# Changing a nanobody's interface with RsbW

The target is the bacterial serine-protein kinase RsbW: MPSTQATRSPQRERRVVLTIPARSDYLVLTRLALAAICRAAEFELADVADLKLAVTEAAEAFMDEAPAAQRPPAAATRTLAIDFRLDRDALHIELSCPGGTGGRGLPELARAIITATVDEFDAGDDRLTLVKRLPSARV

The starting binder is a nanobody: EVQLVESGGGVVQPGGSLRLSCVASRITISFQYNAWYRQTPGNQRDWLATILRSGRTLYADSVKGRFTVSRDNAKNTVYLQMNSLRPEDTALYYCRDLLNDYWGQGTLVTVSS

Structure prediction before any mutation:
């Protein structure tokens, strides 16, 4: 019996880079971008919710939470870059903030949540990397 | 406005048990990612336990084996079962909706002989 099922569409790597001020006000943009990417990758709803929470916790590590009265002018606000890269096996998310002190100060809950919700997690001084495998890789 | 309401706090003897409950004040808040914290005077809130959408639970080392977090989706209620209570567990206990960052007002637990 000839077998093999036909052609799957060729897997194309997709990449979205989002750059926002490193302030909690802008995290909704990150969650919207993540939701769109997860829909294109056909993640299950539970995985999308887990990824939203994990990315939120990771991004909080870079946030500049000075009281409003002490906030510098916008020109002094650091920026957070979130690089979403989707390949055939996984979604890779890299958060970076030049000059930041990211994963070093990650709270216990944030580490526990990220570790429980994504497949790989790596924290550097100014970047955090998350990896979540695609459901189609469950073959 | 307070979005979550904790209850079940009170005074117990060391070694005793209490079950705390947390409900949403509005039906439109559907619990999916929930956590319990506690706070003693002069200190930051300490994380204790989290329950994920999947039902998987996470615990701080300080309470692992003594505290259990659970959720009843039909009642939209989150629980914290606290066993083998110690005087050090005396605190104001808060629940939190992690996805929306809602907090309750807290319920006081006092463990003393």
């Amino acid at each position: 019996m000839p077998s093999t099922q036909a052609t799957r569409s060729p897997q194309r790597e997709r990449r979205v880079v989002l750059t926002i001020p490193a302030r909690s006000d802008y995290l909704v943009l990150t969650r919207l971008a993540l939701a769109a990417i997860c829909r294109a990758a056909e993640f299950e709803l539970a995985d999308v919710a887990d990824l939203k929470l994990a990315v939120t916790e990771a991004a909080e590590a870079f946030m500049d939470e000075a009281p409003a009265a002490q906030r510098p002018p916008a020109a002094a606000t650091r920026t957070l870059a979130i690089d979403f890269r989707l390949d055939r096996d996984a979604l890779h998310i890299e958060l970076s903030c030049p000059g930041g002190t990211g994963g070093r100060g990650l709270p216990e809950l944030a580490r526990a949540i990220i570790t429980a919700t994504v497949d790989e997690f790596d924290a550097g001084d100014d970047r955090l990397t998350l990896v979540k495998r695609l459901p189609s890789a469950r073959v | 406005e307070v979005q979550l309401v904790e209850s079940g706090g009170g005074v117990v003897q060391p070694g005793g048990s209490l079950r705390l409950s947390c409900v949403a004040s509005r039906i439109t808040i559907s619990f999916q990612y929930n956590a319990w914290y506690r706070q003693t005077p002069g200190n930051q809130r300490d994380w204790l336990a989290t329950i994920l959408r999947s039902g998987r639970t996470l615990y701080a080392d300080s309470v692992k084996g003594r505290f259990t977090v659970s959720r009843d989706n039909a009642k939209n209620t989150v629980y914290l079962q606290m066993n083998s209570l110690r005087p050090e567990d005396t605190a104001l206990y808060y629940c939190r909706d992690l996805l929306n960052d809602y907090w309750g007002q807290g319920t006081l637990v006092t463990v003393s002989s």

Numbering is sequential along each chain and follows no antibody scheme. All structures and effects on binding come from computation rather than measurement.

The site is helical. On one stretch, binder Y33 in CDR1 lies against target A49 and L53 and hydrogen-bonds to D50, while binder R53 meets target A46. On another, binder W47 contacts target E108 and L109, binder L58 covers target A112 and I113, and binder R56 reaches target A116.

## Y to R at position 33

The prediction flags a possible loss of affinity. Arginine still lies against target A49 and L53, but lacks the tyrosine's hydrogen bonds to the side chain and backbone of D50. An opposite charge apparently cannot replace a well-placed hydroxyl and ring.

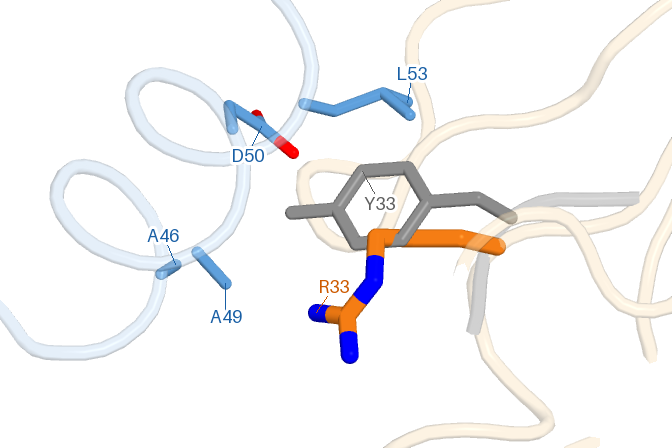
Y to R at position 33 near target A49, D50 and L53, with the old side chain gray, the new one orange and target residues blue. These views use one predicted model apiece and draw its polar contacts as dashes; the text goes by what most predictions agree on, which may be fewer bonds.

## R to F at position 56 and L to F at position 98

This candidate is predicted to bind worse than the start. Originally, binder R56 contacts target A116, and binder L98 grazes target L53 and I113. The changed binder cannot be placed reliably, so contacts offer no explanation.

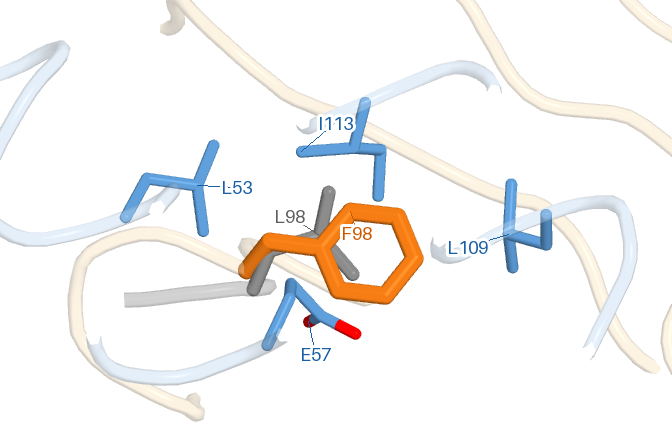
L to F at position 98, near target L53, E57, L109 and I113.

## L to K at position 58

With lysine here, the binder is expected to bind far less tightly. Its placement is uncertain, but the leucine covers nonpolar target A112 and I113, where burying a charge would probably be costly.

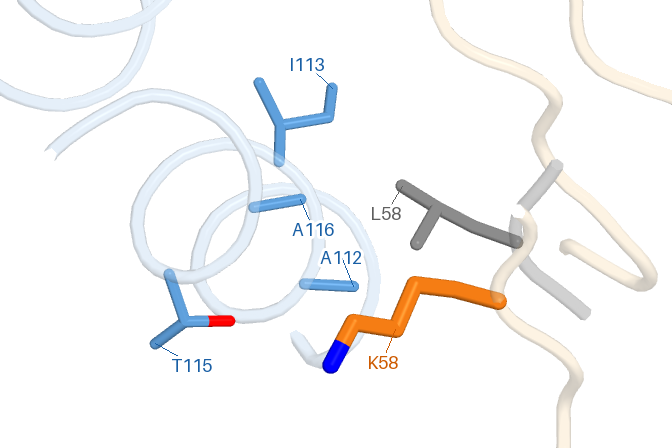
L to K at position 58, near target A112, I113 and A116.

## T to Y at position 50

Modelled binding is reduced. Threonine only brushes target L109, whereas tyrosine rests on target I113, and binder L98 gains contact with target L53. The added contacts do not explain the loss, though the ring may be too bulky here.

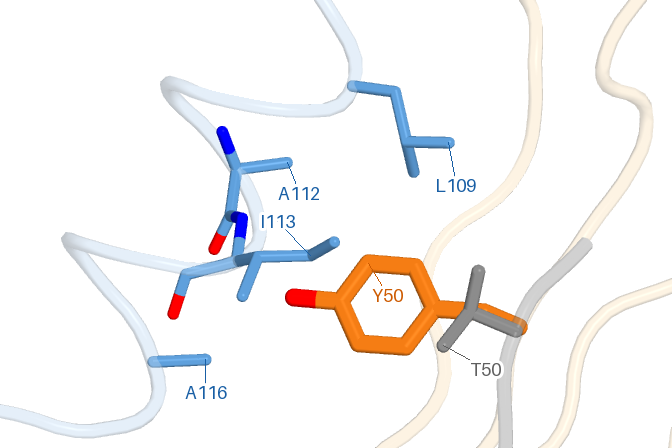
T to Y at position 50, near target L109, A112 and I113.

## R to T at position 56

Predicted affinity is about the same, and the start remains the best design so far. Threonine gives up the arginine's contact with target A116, which suggests that this contact contributes little.

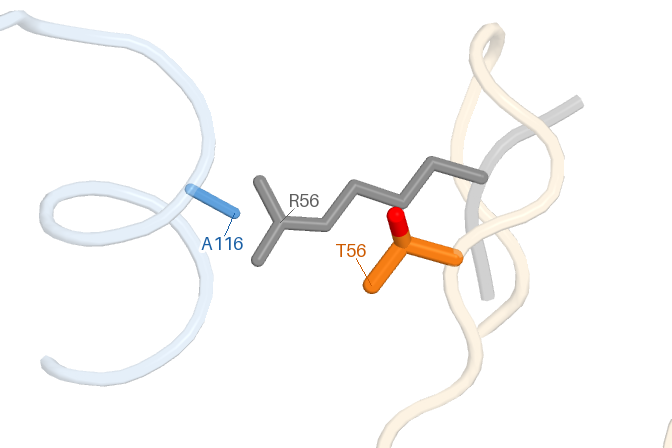
R to T at position 56, near target A116.

## Y to R at position 33 and L to S at position 98

With both in place, the binder is predicted to bind worse and has no dependable pose. It loses the tyrosine that bonds to target D50 and a leucine lightly touching target L53 and I113. R33 is already unfavorable alone, so the serine's share is unknown.

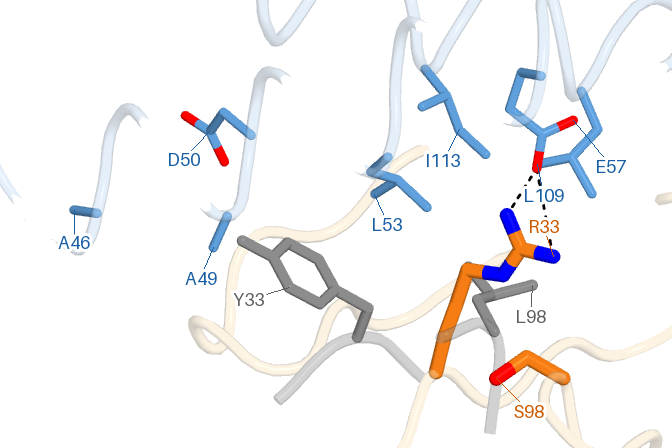
Y to R at position 33 and L to S at position 98, near target D50, L53 and I113.

## R to S at position 53 and R to F at position 56

This candidate is expected to bind far less tightly than the start. The arginines contact target A46 and A116, respectively. Their replacements cannot be located with confidence, and neither can be blamed individually.

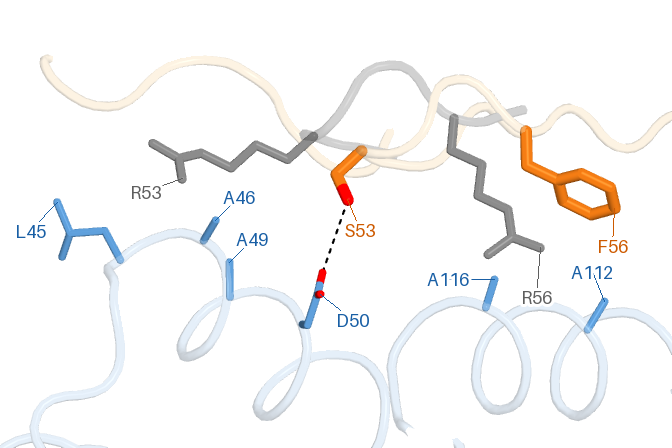
R to S at position 53 and R to F at position 56, near target A46, D50 and A116.

## R to A at position 53 and L to I at position 58

Computed binding is enhanced, and both changes carry forward into the best design so far. Isoleucine keeps the leucine's contacts with target A112 and I113. Where binder R53 leaned on target A46, A53 makes a backbone hydrogen bond to target D50. Binder S54 also bonds to D50 through backbone and side chain, and binder L52 settles against it, although Y33 loses its bond to that side chain.

A carboxylate can accept several hydrogen bonds, so gathering CDR2 around it may explain the gain. Neither change is tested alone.

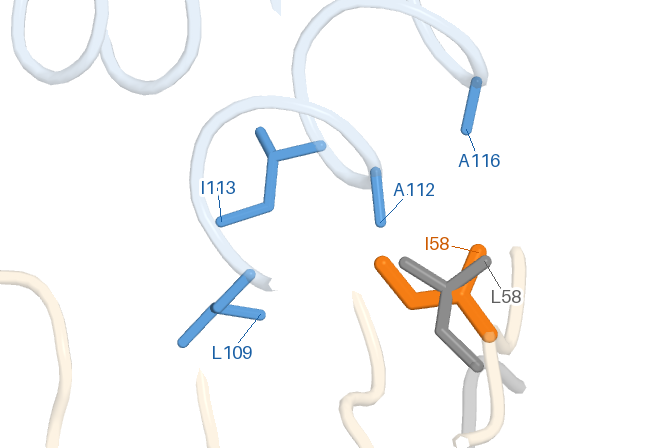
L to I at position 58, near target L109, A112 and I113.

## L to M at position 99

The prediction points to a possible affinity gain, and M99 joins the best design so far. Leucine at this CDR3 position has no consistent target contact, while methionine reaches target R31, K52 and L53. Its flexible, unbranched chain may suit the target's leucine and the nonpolar stems of the two basic residues.

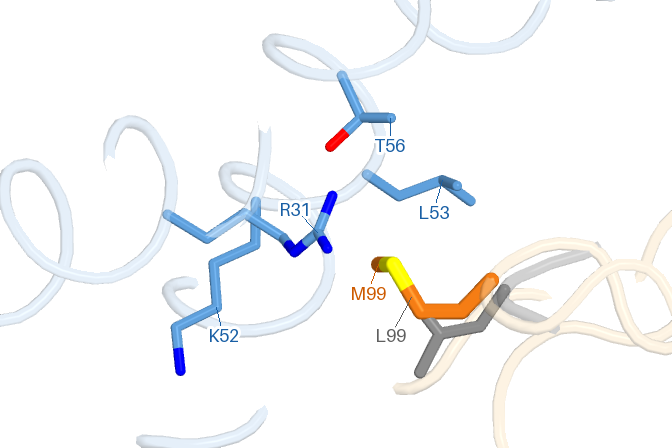
L to M at position 99, near target R31, K52 and L53.

## R to S at position 56 and M to L at position 99

This pair is predicted to bind worse than the best design so far. Serine loses the arginine's contact and hydrogen bond with target A116, and leucine lets go of target R31, K52 and L53. Undoing the previous change plausibly accounts for the loss, though serine may contribute.

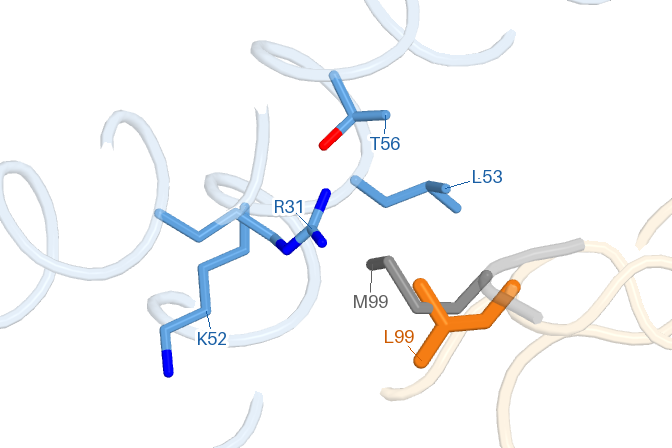
M to L at position 99, near target R31, K52 and L53.

## L to F at position 52

The binder is expected to bind less tightly. Phenylalanine keeps the leucine's contact with target D50 and adds I113 and T117. However, binder A53 and S54 lose their backbone bonds to D50, and Y33 trades a bond to target A49 for one to D50. The larger ring seems to disturb the loop's fit.

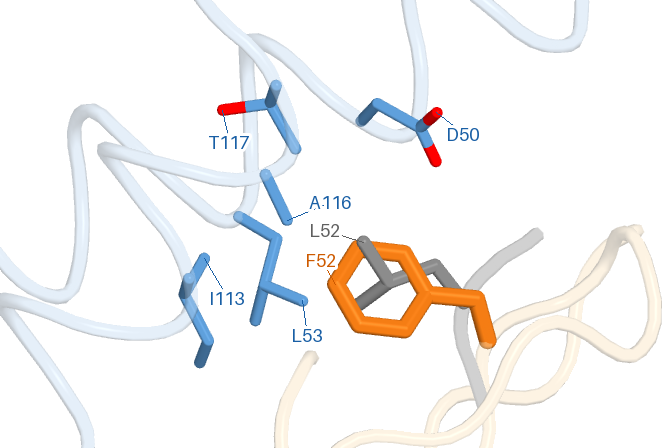
L to F at position 52, near target D50, I113 and T117.

## M to Q at position 99

Modelled binding is roughly maintained, and M99 stays. Glutamine holds none of the methionine's contacts with target R31, K52 and L53. Leucine lacks them too, so contacts alone do not explain why glutamine is tolerated.

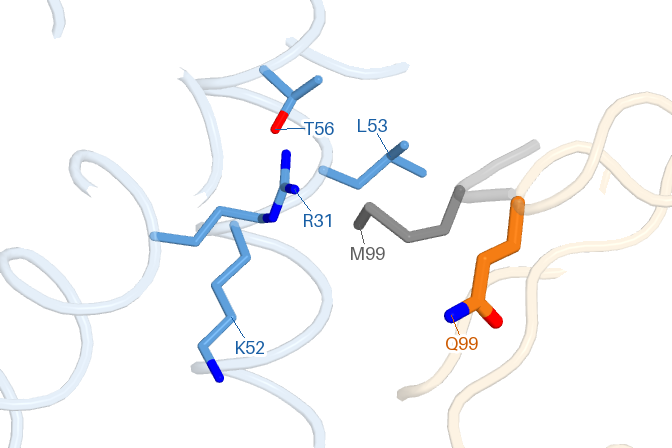
M to Q at position 99, near target R31, K52 and L53.

## L to I at position 52

The prediction flags a large loss of affinity. Isoleucine leaves target D50 and only skims A116. Binder A53 and S54 lose their hydrogen bonds to D50, although Y33 regains one. Branching next to the backbone may be incompatible with the loop shape that leucine allows.

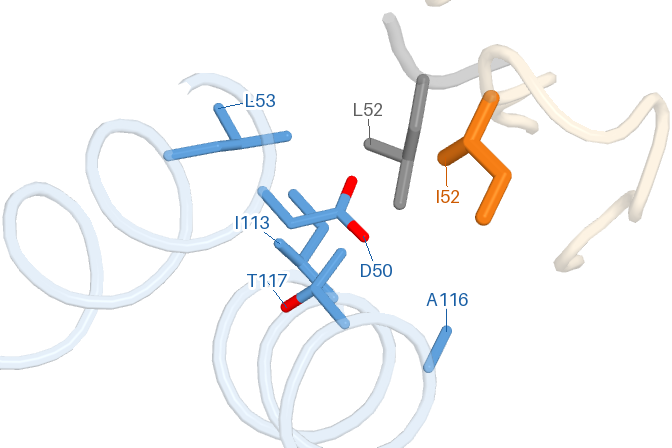
L to I at position 52, near target D50 and A116.

## L to K at position 52 and R to I at position 56

This candidate is predicted to bind far worse. The old residues contact target D50 and A116, respectively, and no reliable pose emerges for the new ones. The result fits a sensitive position 52 but does not isolate it.

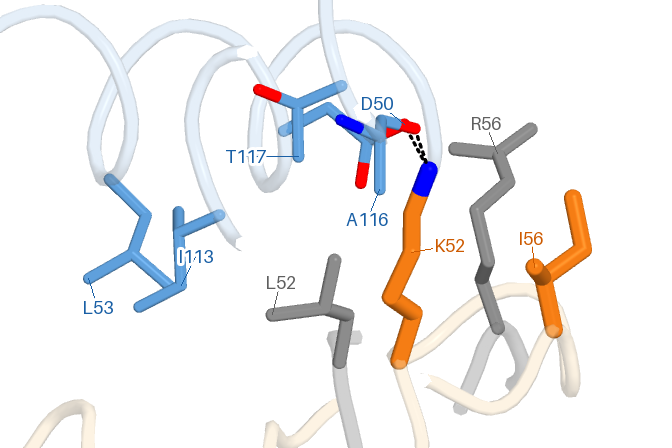
L to K at position 52 and R to I at position 56, near target D50, I113 and A116.

## T to Q at position 50 and M to W at position 99

The binder is expected to bind more tightly, and both changes are kept. Glutamine, like threonine, just brushes target L109. Tryptophan meets target R31, K52 and L53, as methionine does, but offers a broad, flat ring. Binder F31 gains contact with target A49 and Y33 regains its bond to target D50, while binder L98 leaves target L53. Either change could be responsible.

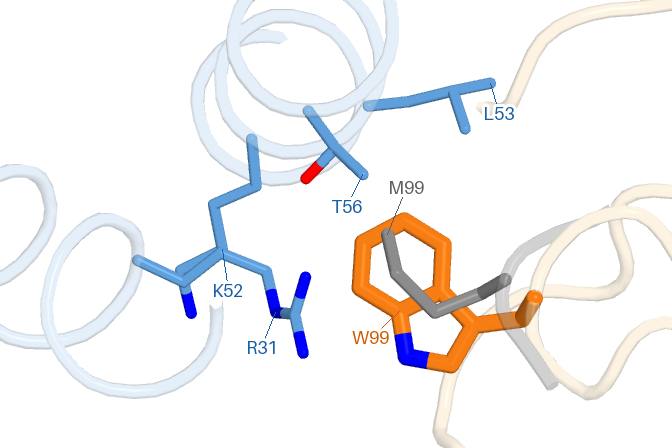
M to W at position 99, near target R31, K52 and L53.

## The resulting design

The best design overall is: EVQLVESGGGVVQPGGSLRLSCVASRITISFQYNAWYRQTPGNQRDWLAQILASGRTIYADSVKGRFTVSRDNAKNTVYLQMNSLRPEDTALYYCRDLWNDYWGQGTLVTVSS

It carries Q50, A53, I58 and W99. Its interface is modelled with confidence, and it is predicted to bind far better than the start.

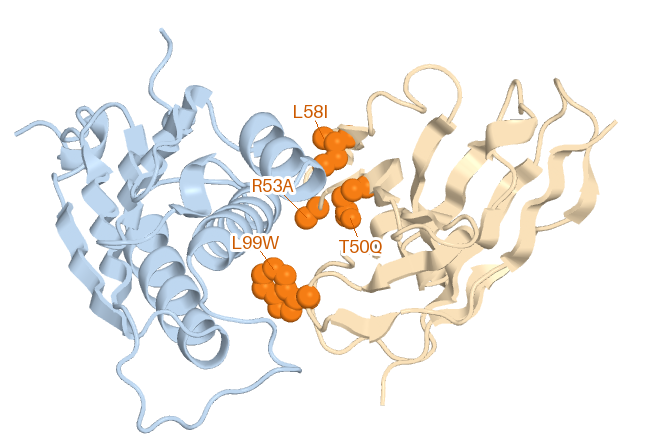
The final complex, with the target pale blue, the binder pale orange and side chains that differ from the start as orange spheres.

## What RsbW wants from a binder

The predictions favor surrounding target D50 with neutral hydrogen-bond donors: binder Y33, S54 and the backbone of a small A53, with leucine beside them at 52. They also favor nonpolar cover for target L109, A112 and I113, supplied by binder W47, L98 and an aliphatic residue at 58. At binder position 99, methionine or glutamine does better than leucine, and tryptophan paired with Q50 does best. Position 56 tolerates threonine.

The predictions argue against arginine at 33, tyrosine at 50, phenylalanine or isoleucine at 52, and lysine at 58. Extra contact is not enough by itself, especially when it costs the loop's hydrogen bonds to target D50.